Side-chain swaps in a nanobody against a DUF3562 protein

The target is a DUF3562 domain-containing protein from Methylobacterium.

Target sequence: MSRATDLDAVADACIAAYAVIADHGTPQMKMLIRVLLHIVGREIVQDLERRERADDGTPEGSPERDTGA

Starting nanobody, numbered sequentially along the chain: QVQLQESGGGLVQAGGSLRLSCAASEHTSDRVITGWFRQAPGKEREFVAAIFSVIDSTYYADSVKGRFTISRDNAKRTQYLQMSSLKPEDTAVYYCAAVELPPVGGRKRLIPYWGQGTQVTVSS

Predicted complex (target, then binder):
């Protein structure tokens, strides 16, 4: 599985949980889900940066690495 | 569909300040991560700052912490990057970015929208 796919699933689950907990949770639950969402947001940002670095002109990469064995 | 347009770039002396703006062509979801990346000549595009609208959290690259501030004005569909204590190393094209997050109980691909970029040049 790709990391981008995993982050999509994680974000989906956490946002669903946040919607319920924000309205119905205890104060401690609200604090913890906000911390979790902060971490999820940071992971998304880091993943976007990694994707941008990987995409910087790779179409003409070195052929030395394609030894078919 | 959504287009992002940056403005506010220019030439500034080291130690100076600039405020960049990024306007969206139409309303995006309130569940969004918006932010800025930059790319200097001969370098990779790097993360600068972001805001996660759902929880009002901000994120900053270590190189800009304490000097840059990201904010949003939802009524104007605009985000801002206030840059202070600018250094020559901050010289780059600055790109606005946005990623819409899944609706409650739904799925959505995490693909960013990018602006065209605005040049910031910091002279010694």
């Amino acid at each position: 599985m790709s990391r981008a796919t995993d982050l999509d699933a994680v974000a989906d689950a956490c946002i669903a949980a946040y919607a319920v907990i924000a309205d119905h949770g205890t104060p401690q639950m609200k604090m913890l889900i906000r911390v979790l969402l902060h971490i999820v947001g940071r992971e998304i940002v880091q993943d976007l940066e990694r994707r941008e670095r990987a995409d910087d002109g790779t179409p003409e990469g070195s052929p030395e690495r394609d030894t078919g064995a | 569909q959504v287009q992002l347009q940056e403005s506010g770039g220019g030439l500034v002396q080291a130690g100076g300040s600039l405020r960049l703006s990024c306007a969206a062509s139409e309303h995006t979801s309130d569940r969004v991560i918006t932010g800025w990346f930059r790319q200097a000549p001969g370098k990779e595009r790097e993360f600068v700052a972001a805001i996660f609208s759902v929880i009002d959290s901000t994120y900053y690259a270590d190189s800009v912490k304490g000097r840059f501030t990201i904010s949003r004005d939802n009524a104007k569909r605009t985000q801002y990057l206030q840059m202070s204590s600018l250094k020559p190393e901050d010289t780059a094209v600055y790109y606005c970015a946005a990623v819409e997050l899944p609706p409650v109980g739904g799925r959505k691909r995490l693909i960013p929208y990018w602006g065209q970029g605005t040049q910031v040049t910091v002279s010694s």

All structures and binding outcomes here are computed predictions, not measurements.

Problem 1. The binder takes Asp30→Ser in CDR1 and Lys108→Arg in CDR3. Asp30 has no lasting target contact, and Lys108 grazes target Asp8. How does this pair rate for predicted binding?

Solution. Highly beneficial, most likely, and the variant becomes the parent for further swaps. Neither new residue holds a contact, but binder Arg109 gains salt bridges to target Asp8 and Asp12. The benefit may be indirect, and neither swap can be credited alone.

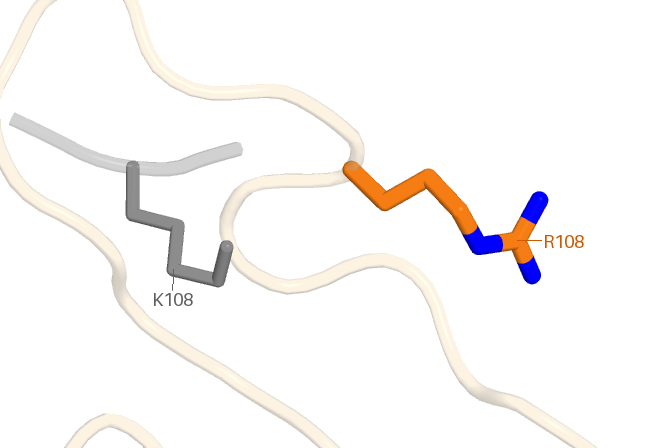
Lys108→Arg, with the old binder overlaid on the new pose, the old side chain gray and the new orange; target residues, blue in other close-ups, are too distant to appear. Each close-up shows one of several predicted models, with close polar atoms joined by dashes; a bond that most other predictions lack is treated as absent in the text.

Problem 2. Ser57→Asp in CDR2 comes with Pro112→Leu in CDR3. Ser57 rests against target His38, and Pro112 against target Leu48. Is this predicted to improve on the parent?

Solution. No, it is a large step backward. Asp57 forms a salt bridge to target Arg34 and a hydrogen bond to target His38, while Leu112 still meets target Leu48. However, the binder shifts and CDR3 loses bonds to target Asp12 and Arg51, which may outweigh the gains.

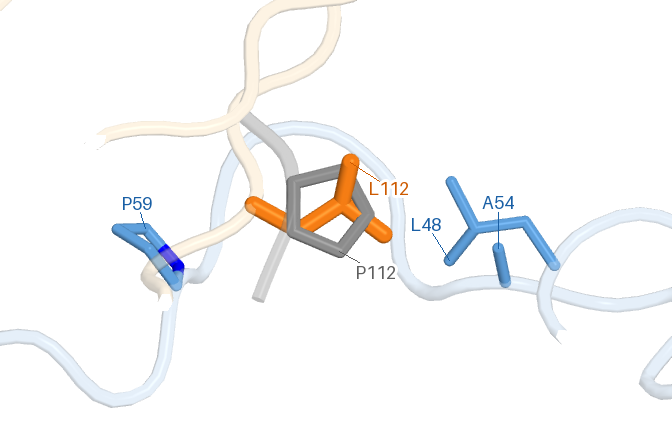
Pro112→Leu near target Leu48, with the old binder overlaid on the new pose.

Problem 3. Val54→Phe alters a CDR2 contact with target Ile15 and Tyr18, and Val99→Ile a CDR3 contact with target Leu48. Is the modelled effect on affinity positive, negative or null?

Solution. Strongly negative. Ile99 keeps its partner, but Phe54 moves onto target Leu37 and the binder repositions. The ring may be too bulky for the valine's place.

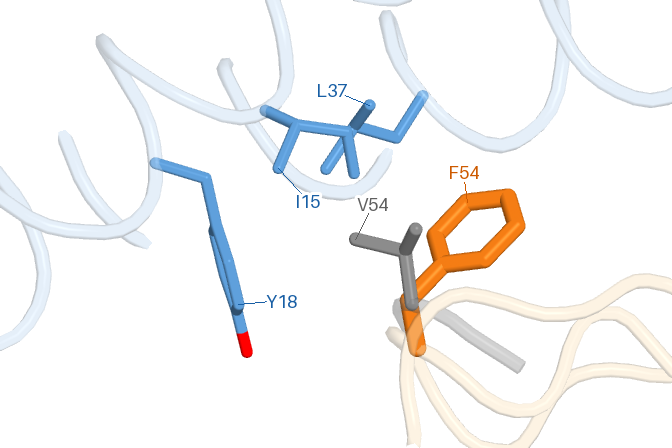
Val54→Phe with target Ile15, Tyr18 and Leu37.

Problem 4. This round pairs Ile33→Leu in CDR1 with Ser53→Leu in CDR2. Ile33 touches target Ile44, while Ser53 has no steady target partner. Is predicted binding diminished?

Solution. No, it is enhanced, and both swaps join the parent. Leu33 stays on target Ile44, and Leu53 makes no lasting contact. Binder Phe52 now also reaches target Ile15 and Ile44, suggesting a snugger hydrophobic fit.

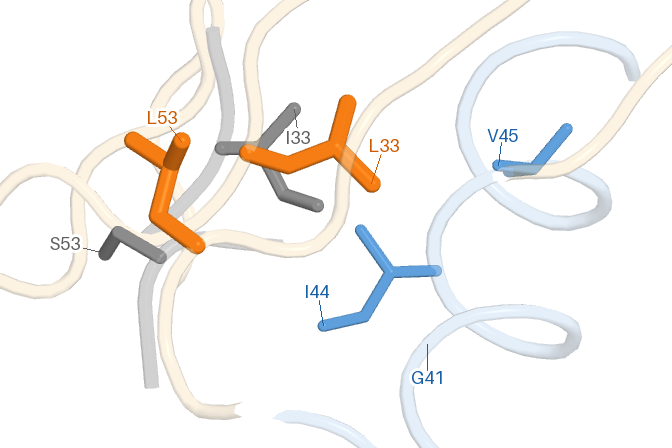
Ile33→Leu and Ser53→Leu with target Gly41, Ile44 and Val45.

Problem 5. The swaps are Phe52→Tyr and Leu110→Phe. In CDR2, Phe52 covers target Ile15, Leu37, Gly41 and Ile44. In CDR3, Leu110 nestles among target Leu7, Asp8, Ala11 and Ile44, with backbone hydrogen bonds to target Asp8 and Arg51. How do they rate for expected binding?

Solution. Very harmful, most likely. Tyr52 loses target Ile15, and Phe110 keeps its packing but loses the backbone bonds. The added hydroxyl, the bulkier residue at 110, or both may fit poorly.

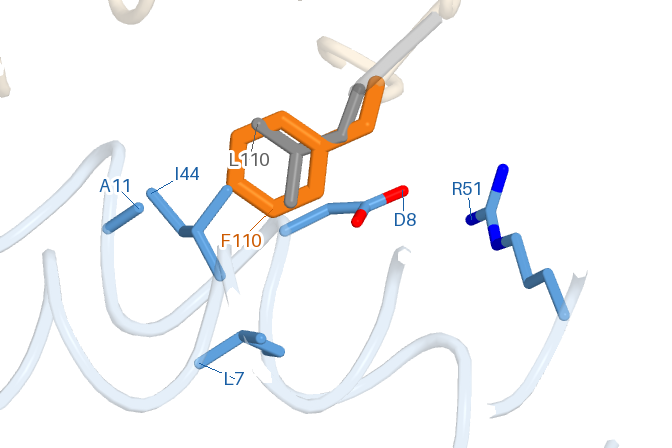
Leu110→Phe with target Leu7, Asp8, Ala11, Ile44 and Arg51.

Problem 6. Phe52→Lys and Leu110→Trp replace the same residues, both neighbours of target Ile44. Is an improvement predicted?

Solution. No, a major setback. The variant cannot be placed reliably, so its contacts are unknown. A charge on a hydrophobic patch and an oversized ring are both plausible causes.

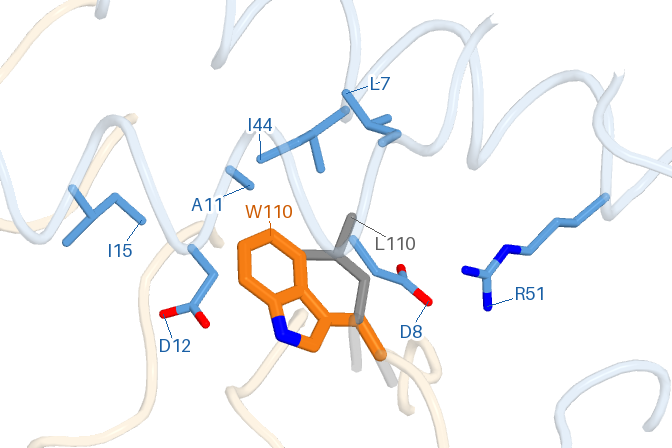
Leu110→Trp, overlaid on the parent's pose, near target Leu7, Asp8, Ala11 and Ile44.

Problem 7. Tyr59→Thr in CDR2 accompanies Tyr113→Ile in CDR3. Tyr59 lies across target His38, Gly41 and Arg42 and hydrogen-bonds to that histidine's backbone. Tyr113 has no stable target contact. Is the computed effect on affinity positive, negative or null?

Solution. Negative. Thr59 only brushes target His38 and Arg42, and Ile113 remains unengaged. Threonine is probably too short to replace the ring and its hydroxyl.

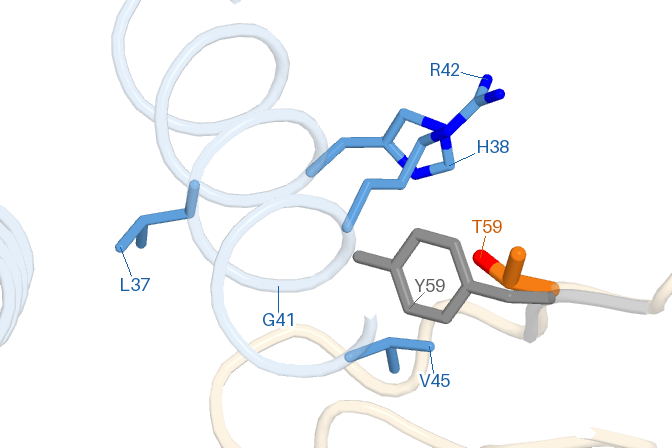
Tyr59→Thr with target His38, Gly41 and Arg42.

Problem 8. CDR3 takes Ile111→Val and Pro112→Asn. Ile111 lacks a steady target partner, while Pro112 touches target Leu48 and Arg51. Is modelled binding diminished?

Solution. No, it is about the same, and the parent stays. Val111 remains unengaged and Asn112 keeps target Leu48, so proline seems dispensable here.

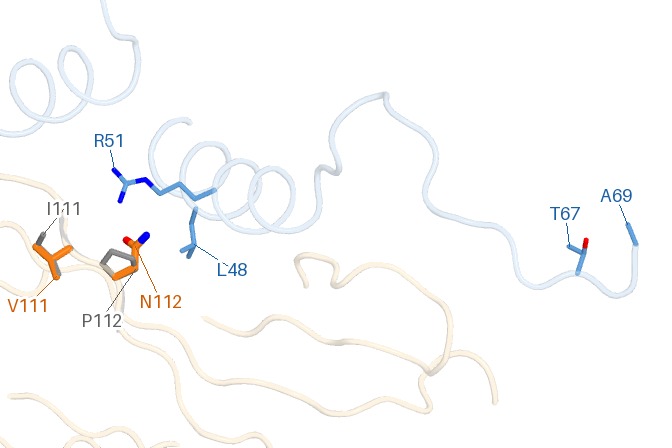
Pro112→Asn and Ile111→Val with target Leu48 and Arg51.

Problem 9. Phe52→Asp and Leu110→Ser replace side chains that meet target Leu37 and Leu7, respectively, and share target Ile44. How do they rate for predicted binding?

Solution. Very harmful, most likely. No dependable binding arrangement emerges. Small polar residues presumably cannot cover this hydrophobic surface.

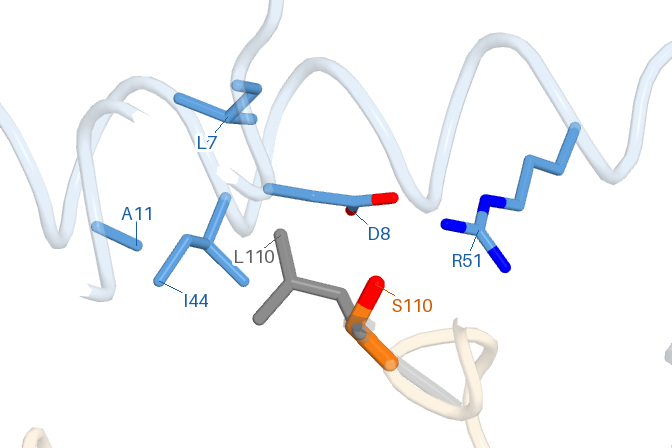
Leu110→Ser, overlaid on the parent's pose, near target Leu7, Ala11 and Ile44.

Problem 10. Phe52→Thr changes the ring over target Gly41, and Arg109→Lys changes CDR3's salt bridge partner for target Asp8. Is the variant expected to beat the parent?

Solution. No, it falls far behind, and its position on the target is uncertain. Lysine preserves the charge, making the missing ring the likelier cause, though this round does not separate them.

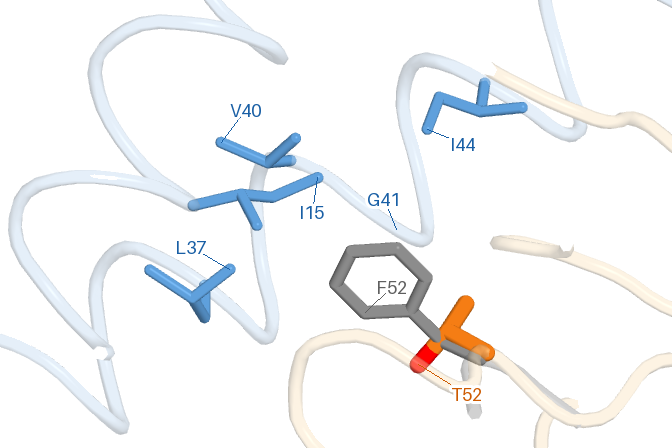
Phe52→Thr, overlaid on the parent's pose, near target Ile15, Leu37, Gly41 and Ile44.

Problem 11. Val54→Met comes with Leu110→Lys. Val54 touches target Ile15, Tyr18 and Leu37, and Leu110 sits by target Ala11 and Ile44. Is the predicted effect on affinity positive, negative or null?

Solution. Strongly negative. Met54 loses target Leu37. Lys110 forms salt bridges to target Asp8 and Asp47, but leaves target Ala11 and lies near target Arg51. Repulsion from that arginine and poorer packing may outweigh the bridges.

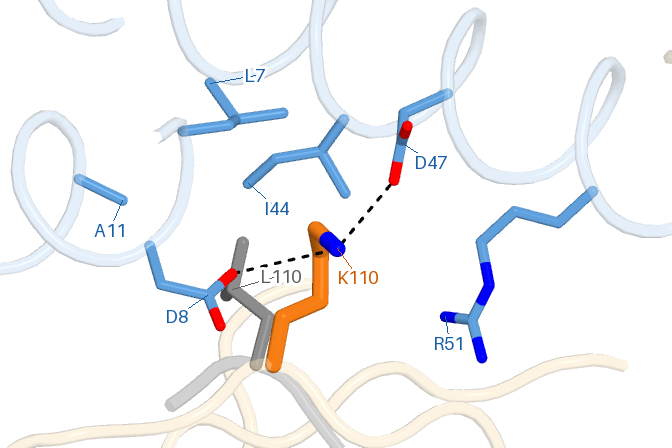
Leu110→Lys with target Asp8, Ala11, Asp47 and Arg51.

Problem 12. The binder takes Ala50→Met and Leu110→Arg. Ala50, in CDR2, skims target Val45, while Leu110's partners include target Leu7, Ala11 and Ile44. Is computed binding diminished?

Solution. Yes, it is diminished. Met50 settles against target Val45, and the binder shifts. Arg110 pairs with target Asp8 and Asp47 but gives up the hydrophobic contacts and approaches target Arg51, probably another poor trade.

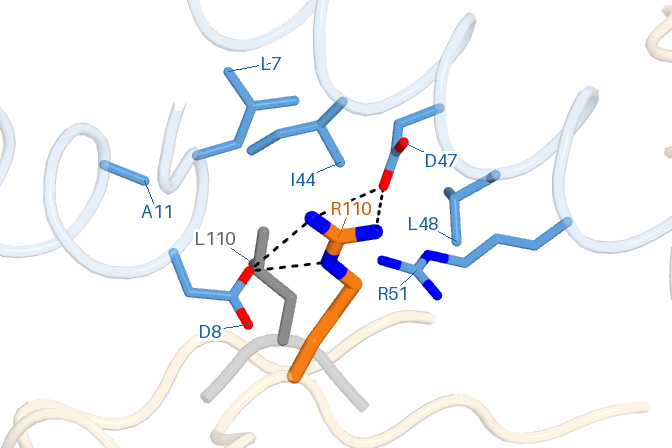
Leu110→Arg with target Asp8, Ile44, Asp47 and Arg51.

Problem 13. Phe52→Leu and Leu110→Ala put other nonpolar side chains at positions touching target Ile44. How do they rate for modelled binding?

Solution. Very harmful, most likely. The binder moves, Leu52 retains only target Leu37, and Ala110 keeps only its backbone bond to target Arg51. Nonpolar character without enough reach appears insufficient.

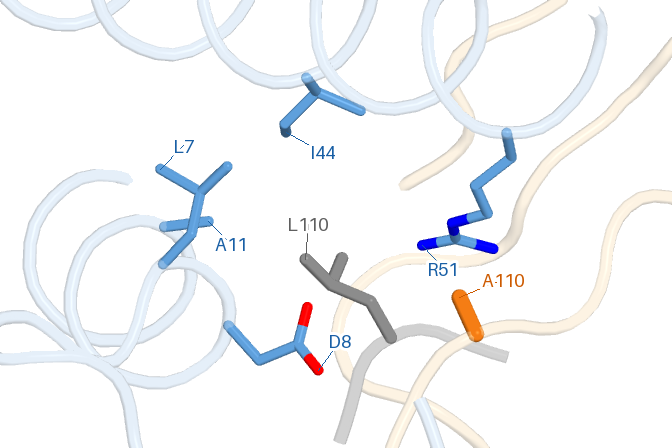
Leu110→Ala with target Leu7, Ala11, Ile44 and Arg51.

Problem 14. Val32→Asn in CDR1 joins Ile55→Leu in CDR2. Val32 grazes target Ile15 and Ile44. Ile55 fits among target Tyr18, Arg34, Leu37 and His38, with a backbone hydrogen bond to that arginine. Is an improvement predicted?

Solution. No, a large step backward. With no trustworthy model of the complex, contacts cannot explain the result. Either polarity at 32 or altered branching at 55 could be responsible.

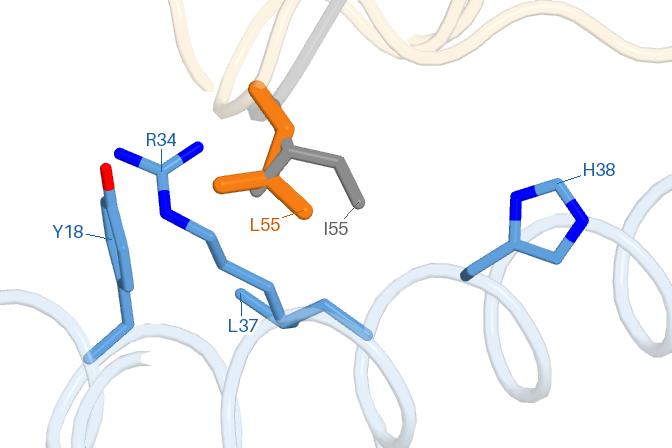
Ile55→Leu with target Tyr18, Arg34, Leu37 and His38.

Problem 15. Ala50→Gly changes a light contact with target Val45, and Tyr59→Thr changes the ring along target His38, Gly41 and Arg42. Is the expected effect on affinity positive, negative or null?

Solution. Negative. Gly50 has no lasting contact, and Thr59 scarcely reaches target His38. The resemblance to round 7 points toward the shared loss of tyrosine.

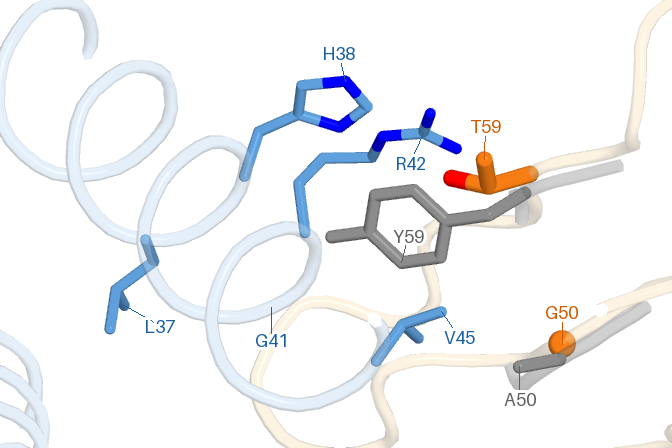
Tyr59→Thr and Ala50→Gly with target His38, Gly41, Arg42 and Val45.

Problem 16. Thr34→Leu alters a CDR1 residue without steady target contact, and Val54→Pro one touching target Ile15, Tyr18 and Leu37. Is predicted binding diminished?

Solution. No, it is roughly unchanged, and the parent is kept. Leu34 stays unengaged. Pro54 retains only target Ile15, which binder Val32 now also presses against. Compactness may matter more at 54 than keeping every contact.

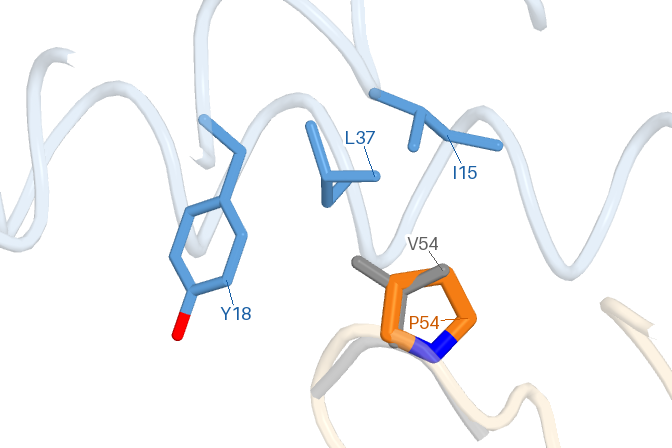
Val54→Pro with target Ile15, Tyr18 and Leu37.

Problem 17. Tyr59→Met replaces a hydrogen-bond partner of target His38, and Leu110→Arg a neighbour of target Leu7, Ala11 and Ile44. How do they rate for computed binding?

Solution. Very harmful, most likely. Met59 preserves the packing but not the hydrogen bond. Arg110 again exchanges hydrophobic contacts for salt bridges near target Arg51, and the binder shifts. Both losses may contribute.

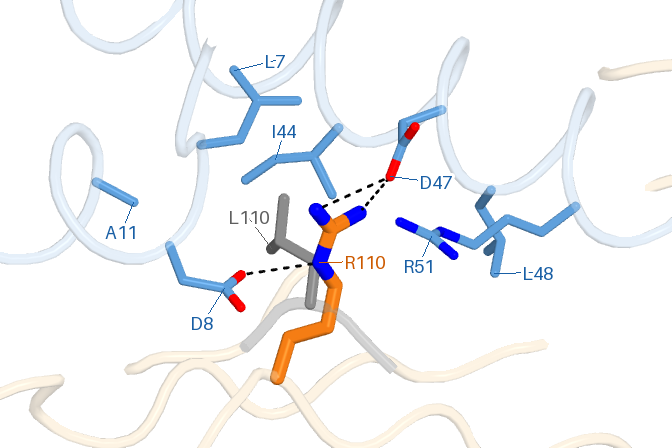
Leu110→Arg with target Leu7, Asp8, Ala11, Ile44, Asp47 and Arg51.

The best design comes from round 4. It carries Asp30→Ser, Ile33→Leu, Ser53→Leu and Lys108→Arg, and is predicted to bind far better than the starting nanobody.

Final sequence: QVQLQESGGGLVQAGGSLRLSCAASEHTSSRVLTGWFRQAPGKEREFVAAIFLVIDSTYYADSVKGRFTISRDNAKRTQYLQMSSLKPEDTAVYYCAAVELPPVGGRRRLIPYWGQGTQVTVSS

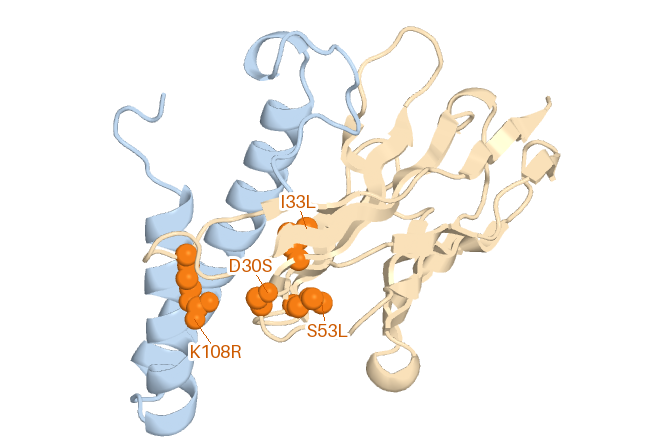
The final complex, with the target pale blue, the binder pale orange and the side chains changed from the start as orange spheres.

The predictions favor a binder that covers the target's helices with closely fitted hydrophobic side chains. Binder Phe52 and Leu110 appear central, both meeting target Ile44: every variant replacing either fares worse, although neither is swapped alone. Around them, the models favor a compact residue at 54, tyrosine at 59 for packing and hydrogen bonding, Leu33 and Leu53 as a pair and, less certainly, isoleucine at 55.

Charged contacts complete the modelled interface. In the final design, binder Arg107, Arg108 and Arg109 pair with target Asp6, Asp12 and Asp8, respectively, and framework Glu44 and Arg45 with target Arg53 and Glu52. The predictions discourage charge or size changes at binder positions 52 and 110, bulk at 54, shortening at 59, and salt bridges gained at the cost of hydrophobic packing.